# Designing a nanobody against a DUF971 family protein

The target is a DUF971 family protein from Oxalobacteraceae, possibly one domain of it.

Target sequence: MTPLSIEHDADAAHMIIYWPDALMQRLDTGLLRRSCRCADCASRARAGQVPSSGAGLRLMRIVPVGSYGVQLVFSDGHERGIYPWPYLRGL

Starting nanobody: QLQLVESGGGLVQAGGSLRLSCTASGFISRMGWFRQGPGKEREFVASIIIFRGRTYYADSVKGRFTISRDNAKNTLYLQMNSLKSEDTAVYYCAASAYYRNSKTFRDNSYDYWGKGTRVTVSS

This is the structural model for those sequences.
Amino acid sequence: MTPLSIEHDADAAHMIIYWPDALMQRLDTGLLRRSCRCADCASRARAGQVPSSGAGLRLMRIVPVGSYGVQLVFSDGHERGIYPWPYLRGL
Amino acid sequence: QLQLVESGGGLVQAGGSLRLSCTASGFISRMGWFRQGPGKEREFVASIIIFRGRTYYADSVKGRFTISRDNAKNTLYLQMNSLKSEDTAVYYCAASAYYRNSKTFRDNSYDYWGKGTRVTVSS
Repeated sequence: MTPLSIEHDADAAHMIIYWPDALMQRLDTGLLRRSCRCADCASRARAGQVPSSGAGLRLMRIVPVGSYGVQLVFSDGHERGIYPWPYLRGL
Repeated sequence: QLQLVESGGGLVQAGGSLRLSCTASGFISRMGWFRQGPGKEREFVASIIIFRGRTYYADSVKGRFTISRDNAKNTLYLQMNSLKSEDTAVYYCAASAYYRNSKTFRDNSYDYWGKGTRVTVSS
């Protein structure tokens, strides 16, 4: 299922996904950062490291990856995470 | 990489009609049309927010142009009727992956742009 739209204001600590089945999904920036599954984040998780939720973390860019999902770029410089639509839906 | 491909431009006589198309290769939340006439700055024409289907028009085109979208084809249309010589311009499709609910019309609200399609209106 592909979203209809994503809403994100620069000063918000979340983004909102509007799904075709009328679900309005609010996802906190901290949750999104902790949910990153890039290679570096996966390696740190296997080593038992807990990601910092860092005060003031911001979502800087939302970059489409074809029709599959988005790349999220965070204010801490982390940008390697790809978030498929089914993964986002299940958060 | 998200790509926007415009088509449908051409030469048309005043009073005539054209329909522009723009196909996006990936996810978008907002699409719009801008145009740049000879020697002029690029200006807003029309836009649509995909979630609500809400449309916006520049005053200069209200009542003559209609923006619409085919979600299955990921394609934006601009139906241009009652064309005038001042509508002569390169028309650009623009899109963004997300939107801010309170801001709608500025070109800095769009991250992706097509190469443009030329519309020439002759008398």

Every structure and binding outcome described here is computed, not measured.

## The target strand around I6

Problem. In the starting nanobody, our first working design, I50 grazes target L4 and Y98 packs against target I6, H8 and I62. Binder Y99 touches target I6 and E7 and forms backbone hydrogen bonds with I6 and H8. What do I50N, Y98L and Y99R do?

Solution. Predicted affinity decreases sharply, and no reliable binding pose emerges. Lost aromatic packing may be responsible, but no single mutation can be blamed.

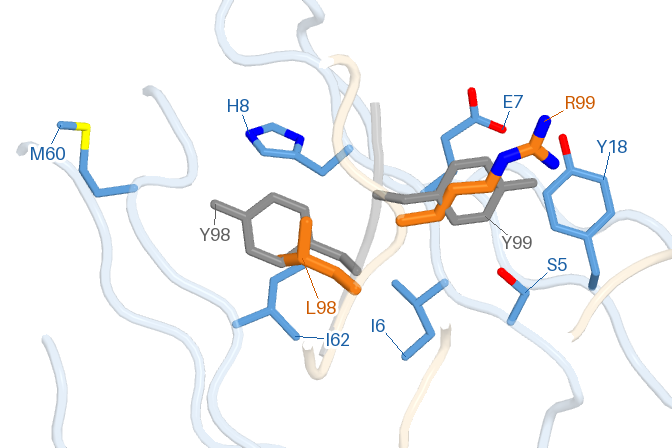
Y99R and Y98L near target I6, E7, H8 and I62, with old side chains gray, new ones orange and target residues blue. The close-ups each come from a single predicted structure, whose polar contacts are dashed; the discussion ignores those that don't recur across predictions.

Problem. Binder F51 rests on target L4, S5 and Y18, and binder N101 on target E7. How does the F51Y, N101R mutant fare?

Solution. Predicted affinity increases, and this becomes the working design. Y51 keeps target L4 and Y18 and gains a backbone hydrogen bond to S5. R101 forms a salt bridge with target E7 and a backbone hydrogen bond to D9. A positive charge plausibly suits this acidic stretch, though either mutation could explain the gain.

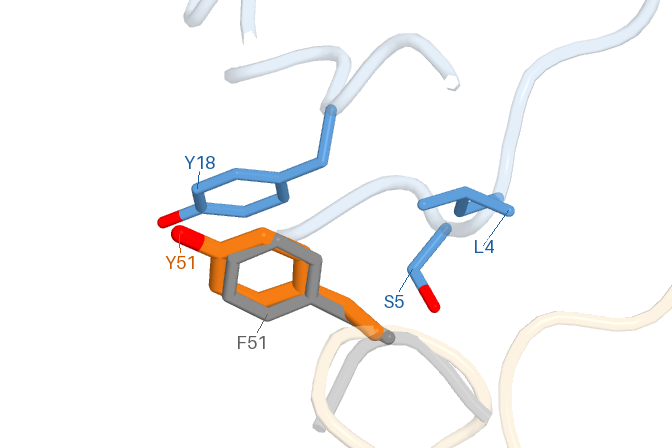
F51Y beside target L4, S5 and Y18.

Problem. Binder R30 has no lasting contact, I50 now packs against target L4, and Y99 lies along target S5 to E7, hydrogen-bonding to E7. What follows from R30V, I50S and Y99T?

Solution. Together they are predicted to stabilize the complex and are carried forward. T99 keeps only the backbone bonds to target I6 and H8, S50 merely brushes the target, and V30 makes no steady contact. The contacts do not explain the gain.

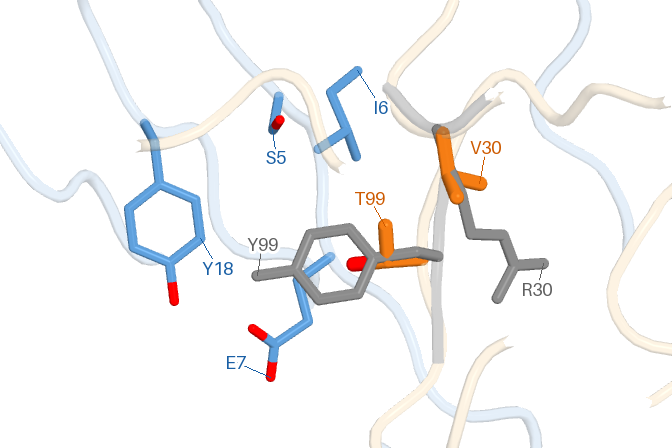
Y99T and R30V, with target S5, I6, E7 and Y18.

Problem. Binder G26 skims target G66, while S29 sits against target S5 and hydrogen-bonds to the I6 backbone. What happens with G26H and S29Y?

Solution. The pair is predicted to destabilize the complex greatly, leaving no dependable pose. Tyrosine may be too bulky to replace serine against the strand, although losing glycine's flexibility could also matter.

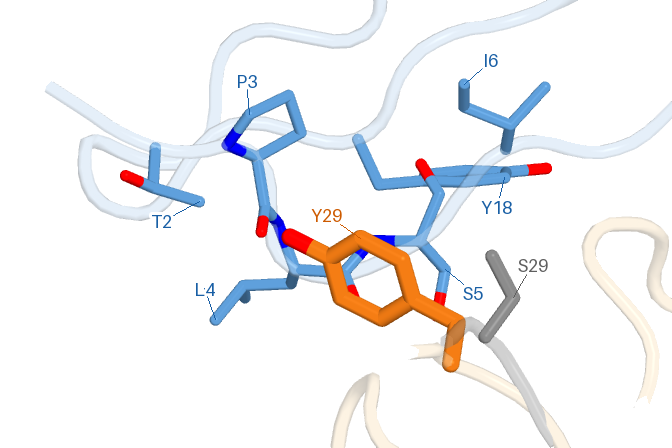
S29Y laid onto the earlier design's pose, near target L4, S5 and I6.

## The acidic patch at target E7 and D9

Problem. Binder T99 pairs with the backbone of target I6 and H8, and S102 has no steady partner. What is the effect of T99R and S102G?

Solution. Predicted affinity is essentially unchanged, so the working design stays. R99 keeps the pairing and adds packing and a salt bridge with target E7, while G102 stays free. The cost of desolvating and ordering arginine may offset the attraction.

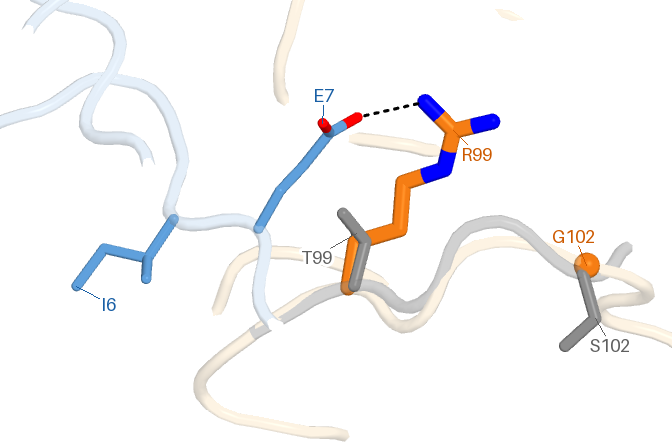
T99R and S102G, with target I6 and E7.

Problem. Next to backbone-paired T99, binder R100 grazes target H8 and D9, and R101 now makes its salt bridge with target D9. What do T99R, R100N and R101H change?

Solution. Predicted affinity decreases. R99 again bridges to target E7, and N100 makes only glancing contact. H101 keeps the packing and backbone bond at target D9 but loses the salt bridge, a plausible cost of a mostly neutral side chain.

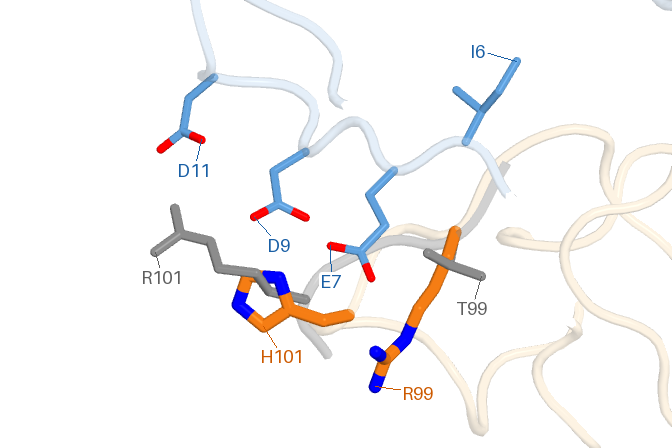
T99R and R101H near target I6, E7, D9 and D11.

## The surface around target P64

Problem. Binder S50 brushes target L4 and S5, and A97 rests on target P64. How does the S50I, A97Y mutant compare?

Solution. Predicted affinity falls steeply. I50 makes no steady contact, while Y97 reaches target I6, P64, V70 and W85. However, binder L2 loses target P64, and binder F27 loses target W85 and its backbone bond to G66. The new ring probably displaces its neighbors.

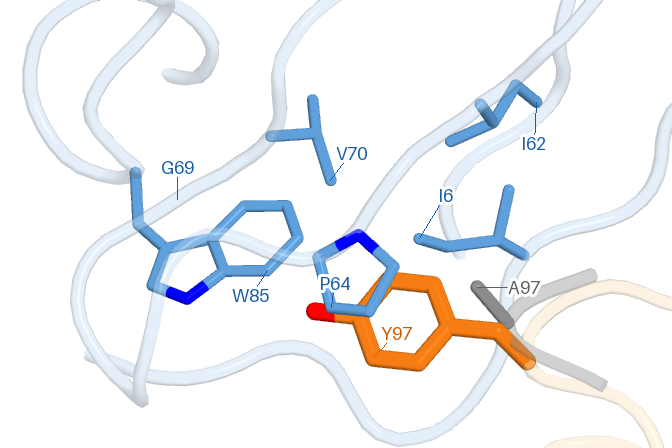
A97Y among target I6, P64, V70 and W85.

Problem. Binder I28 hardly reaches target L4, whereas Y112 lies against target P64. What comes of I28L and Y112V?

Solution. They are predicted to destabilize the complex. L28 stays peripheral, V112 and binder L2 both lose target P64, and binder F27 loses its bond to target G66. Valine may be too short to support this edge.

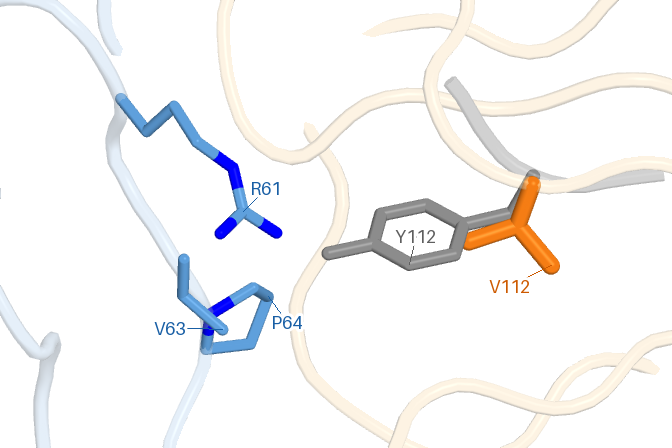
Y112V near target R61, V63 and P64.

## Along target residues P3 to D9

Problem. Binder S29 bonds to the target I6 backbone, S50 skims target L4 and S5, and R101 pairs with target D9. What do S29H, S50E and R101H do?

Solution. Predicted affinity decreases greatly, and the mutant cannot be placed reliably. Crowding at position 29 and a more negative charge facing an acidic strand are both possible causes.

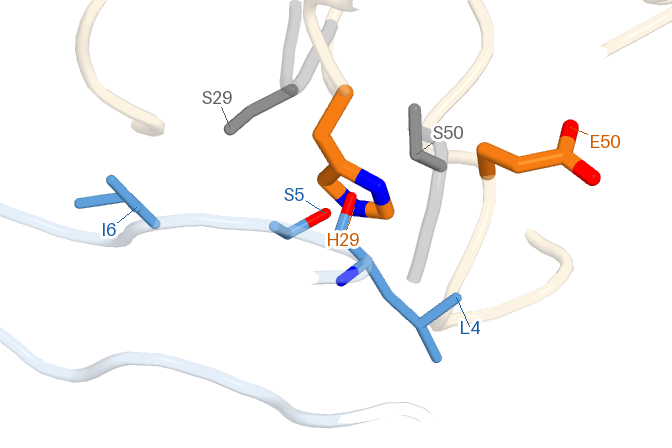
S29H and S50E laid onto the earlier design's pose, with target L4, S5 and I6.

Problem. Binder F27 contacts target P3 through I6 and W85, with a backbone bond to G66. Binder Y98 covers target I6, H8 and I62. What about F27W with Y98L?

Solution. Strong destabilization is predicted, with no trustworthy pose. Tryptophan may overfill one site, or leucine may cover too little of the other.

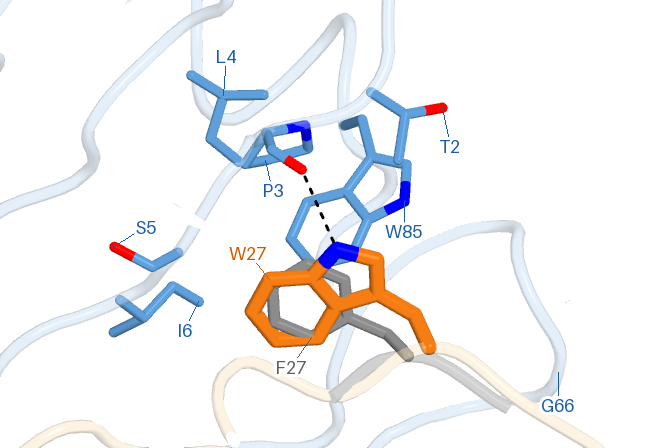
F27W among target P3, L4, I6, G66 and W85.

Problem. Binder I28 grazes target L4, and S109 has no lasting contact. How do I28T and S109D affect the complex?

Solution. They are predicted to stabilize it, and both join the working design. Neither residue gains a contact, but binder A97 now also packs against target I62. The benefit may be indirect, perhaps through loop shape.

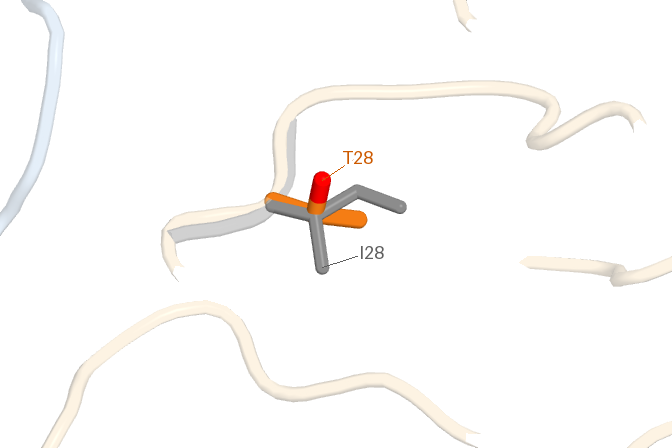
I28T, with no target residue close enough to draw.

Problem. Binder T99 still pairs with target I6 and H8, and S102 remains free. What do T99R and S102G do in this background?

Solution. Predicted affinity decreases. R99 bridges to target E7 and G102 has no steady contact, as before, but binder Y51 loses its backbone bond to target S5. The pair's effect appears to depend on its surroundings.

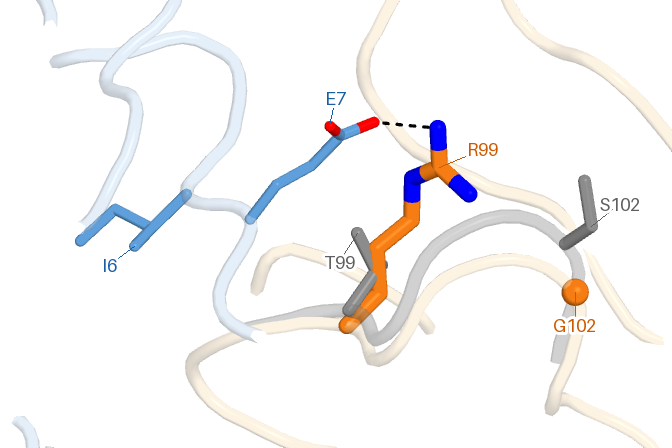
T99R and S102G, with target I6 and E7.

Problem. Binder S29 contacts target S5 and I6, Y51 contacts target L4, S5 and Y18, and T99 holds the backbone pairing. How does the S29D, Y51H, T99R mutant fare?

Solution. Predicted affinity drops sharply. D29 adds a hydrogen bond to target S5, H51 trades its S5 bond for packing, and R99 bridges to target E7. Meanwhile binder F27 loses target L4 and S5, and binder A97 loses target I62. The polar gains apparently cannot repay the lost packing.

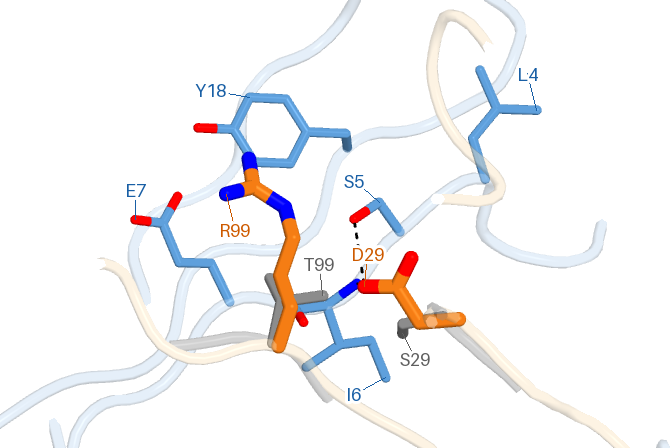
T99R and S29D along target L4 to E7, with Y18.

Problem. Binder S29 bonds to the target I6 backbone, while Y98 lies over target I6, H8 and I62. What results from S29N and Y98S?

Solution. They are predicted to destabilize the complex severely, and no convincing pose is found. Serine cannot supply a ring's broad surface, and asparagine may fit poorly at position 29.

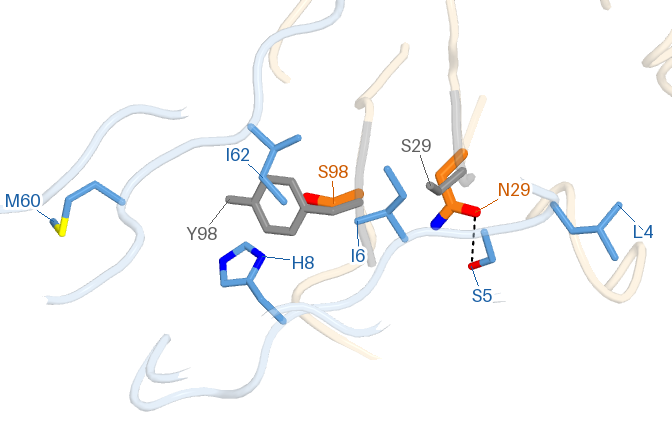
Y98S and S29N near target S5, I6, H8 and I62.

Problem. Binder S29 touches target S5 and I6, and T99 pairs with target I6 and H8. What if S29D and T99R are made with binder Y51 intact?

Solution. Predicted affinity again decreases greatly. Both new residues hydrogen-bond to target S5, and R99 bridges to E7, yet binder F27 again loses target L4 and S5. Since T99R costs less alongside S102G, suspicion falls on aspartate, whose charge may be costly to bury.

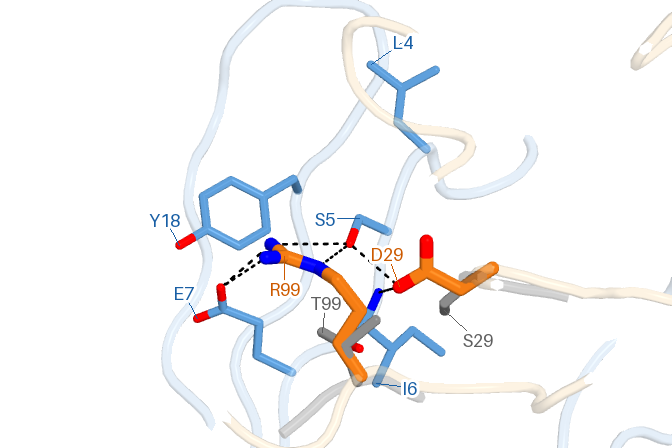
T99R and S29D beside target L4, S5, I6 and E7.

Problem. Binder F27 now spans target T2 through I6 and W85, and Y51 rests on target L4 and Y18. What do F27D and Y51M do?

Solution. A large decrease in affinity is predicted, without a reliable pose. Removing both rings, and putting a charge on a largely nonpolar patch, probably undermines the packing.

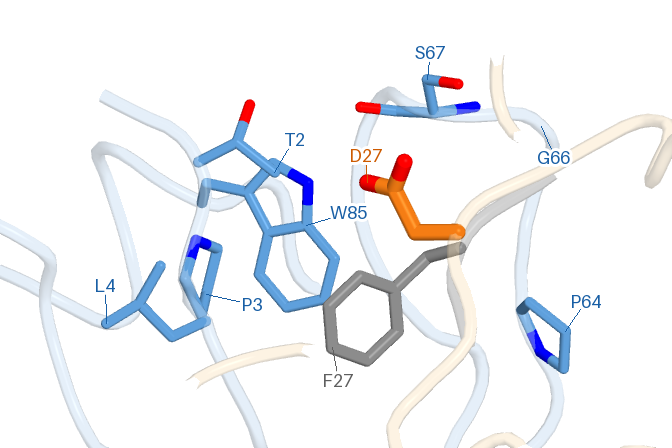
F27D laid onto the earlier design's pose, near target P3, L4, G66 and W85.

Problem. Binder Y51 touches target L4 and Y18 and bonds to S5, while T99 contributes only backbone bonds. How do Y51W and T99Y compare?

Solution. They are predicted to destabilize the complex. W51 keeps the same contacts, and Y99 adds packing along target S5 to E7 and a hydrogen bond to E7. These contacts leave the decline unexplained.

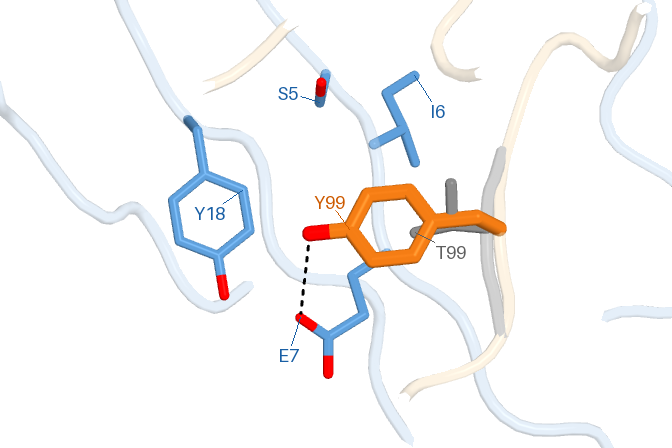
T99Y near target S5, I6, E7 and Y18.

## The whole interface

The best design carries I28T, R30V, I50S, F51Y, Y99T, N101R and S109D. Its interface is modelled confidently, and its predicted affinity is far above the starting nanobody's.

Final sequence: QLQLVESGGGLVQAGGSLRLSCTASGFTSVMGWFRQGPGKEREFVASIISYRGRTYYADSVKGRFTISRDNAKNTLYLQMNSLKSEDTAVYYCAASAYTRRSKTFRDNDYDYWGKGTRVTVSS

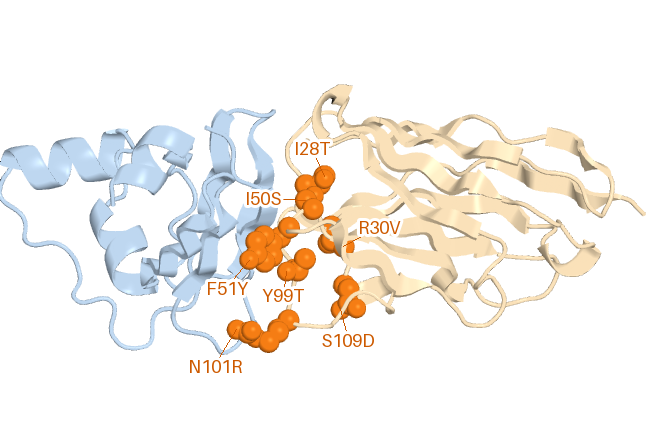
The final complex, with the target pale blue, the binder pale orange and mutated side chains as orange spheres.

The predictions favor a binder that pairs its backbone with target I6 and H8 through position 99, where threonine suffices, and surrounds that strand with aromatic rings. Binder F27 covers target T2 to I6 and W85, Y51 meets target L4 and Y18, and Y98 covers target I6, H8 and I62. Binder L2, a small A97 and Y112 share target P64.

They also favor a small hydrogen-bonding serine at binder position 29 and arginine at 101 near the target's acidic patch. They disfavor bulk or negative charge at 29, a large ring at 97, and loss of the flanking aromatics, while an extra salt bridge from 99 brings no evident gain. Because the mutations come in groups, each of these preferences remains an inference.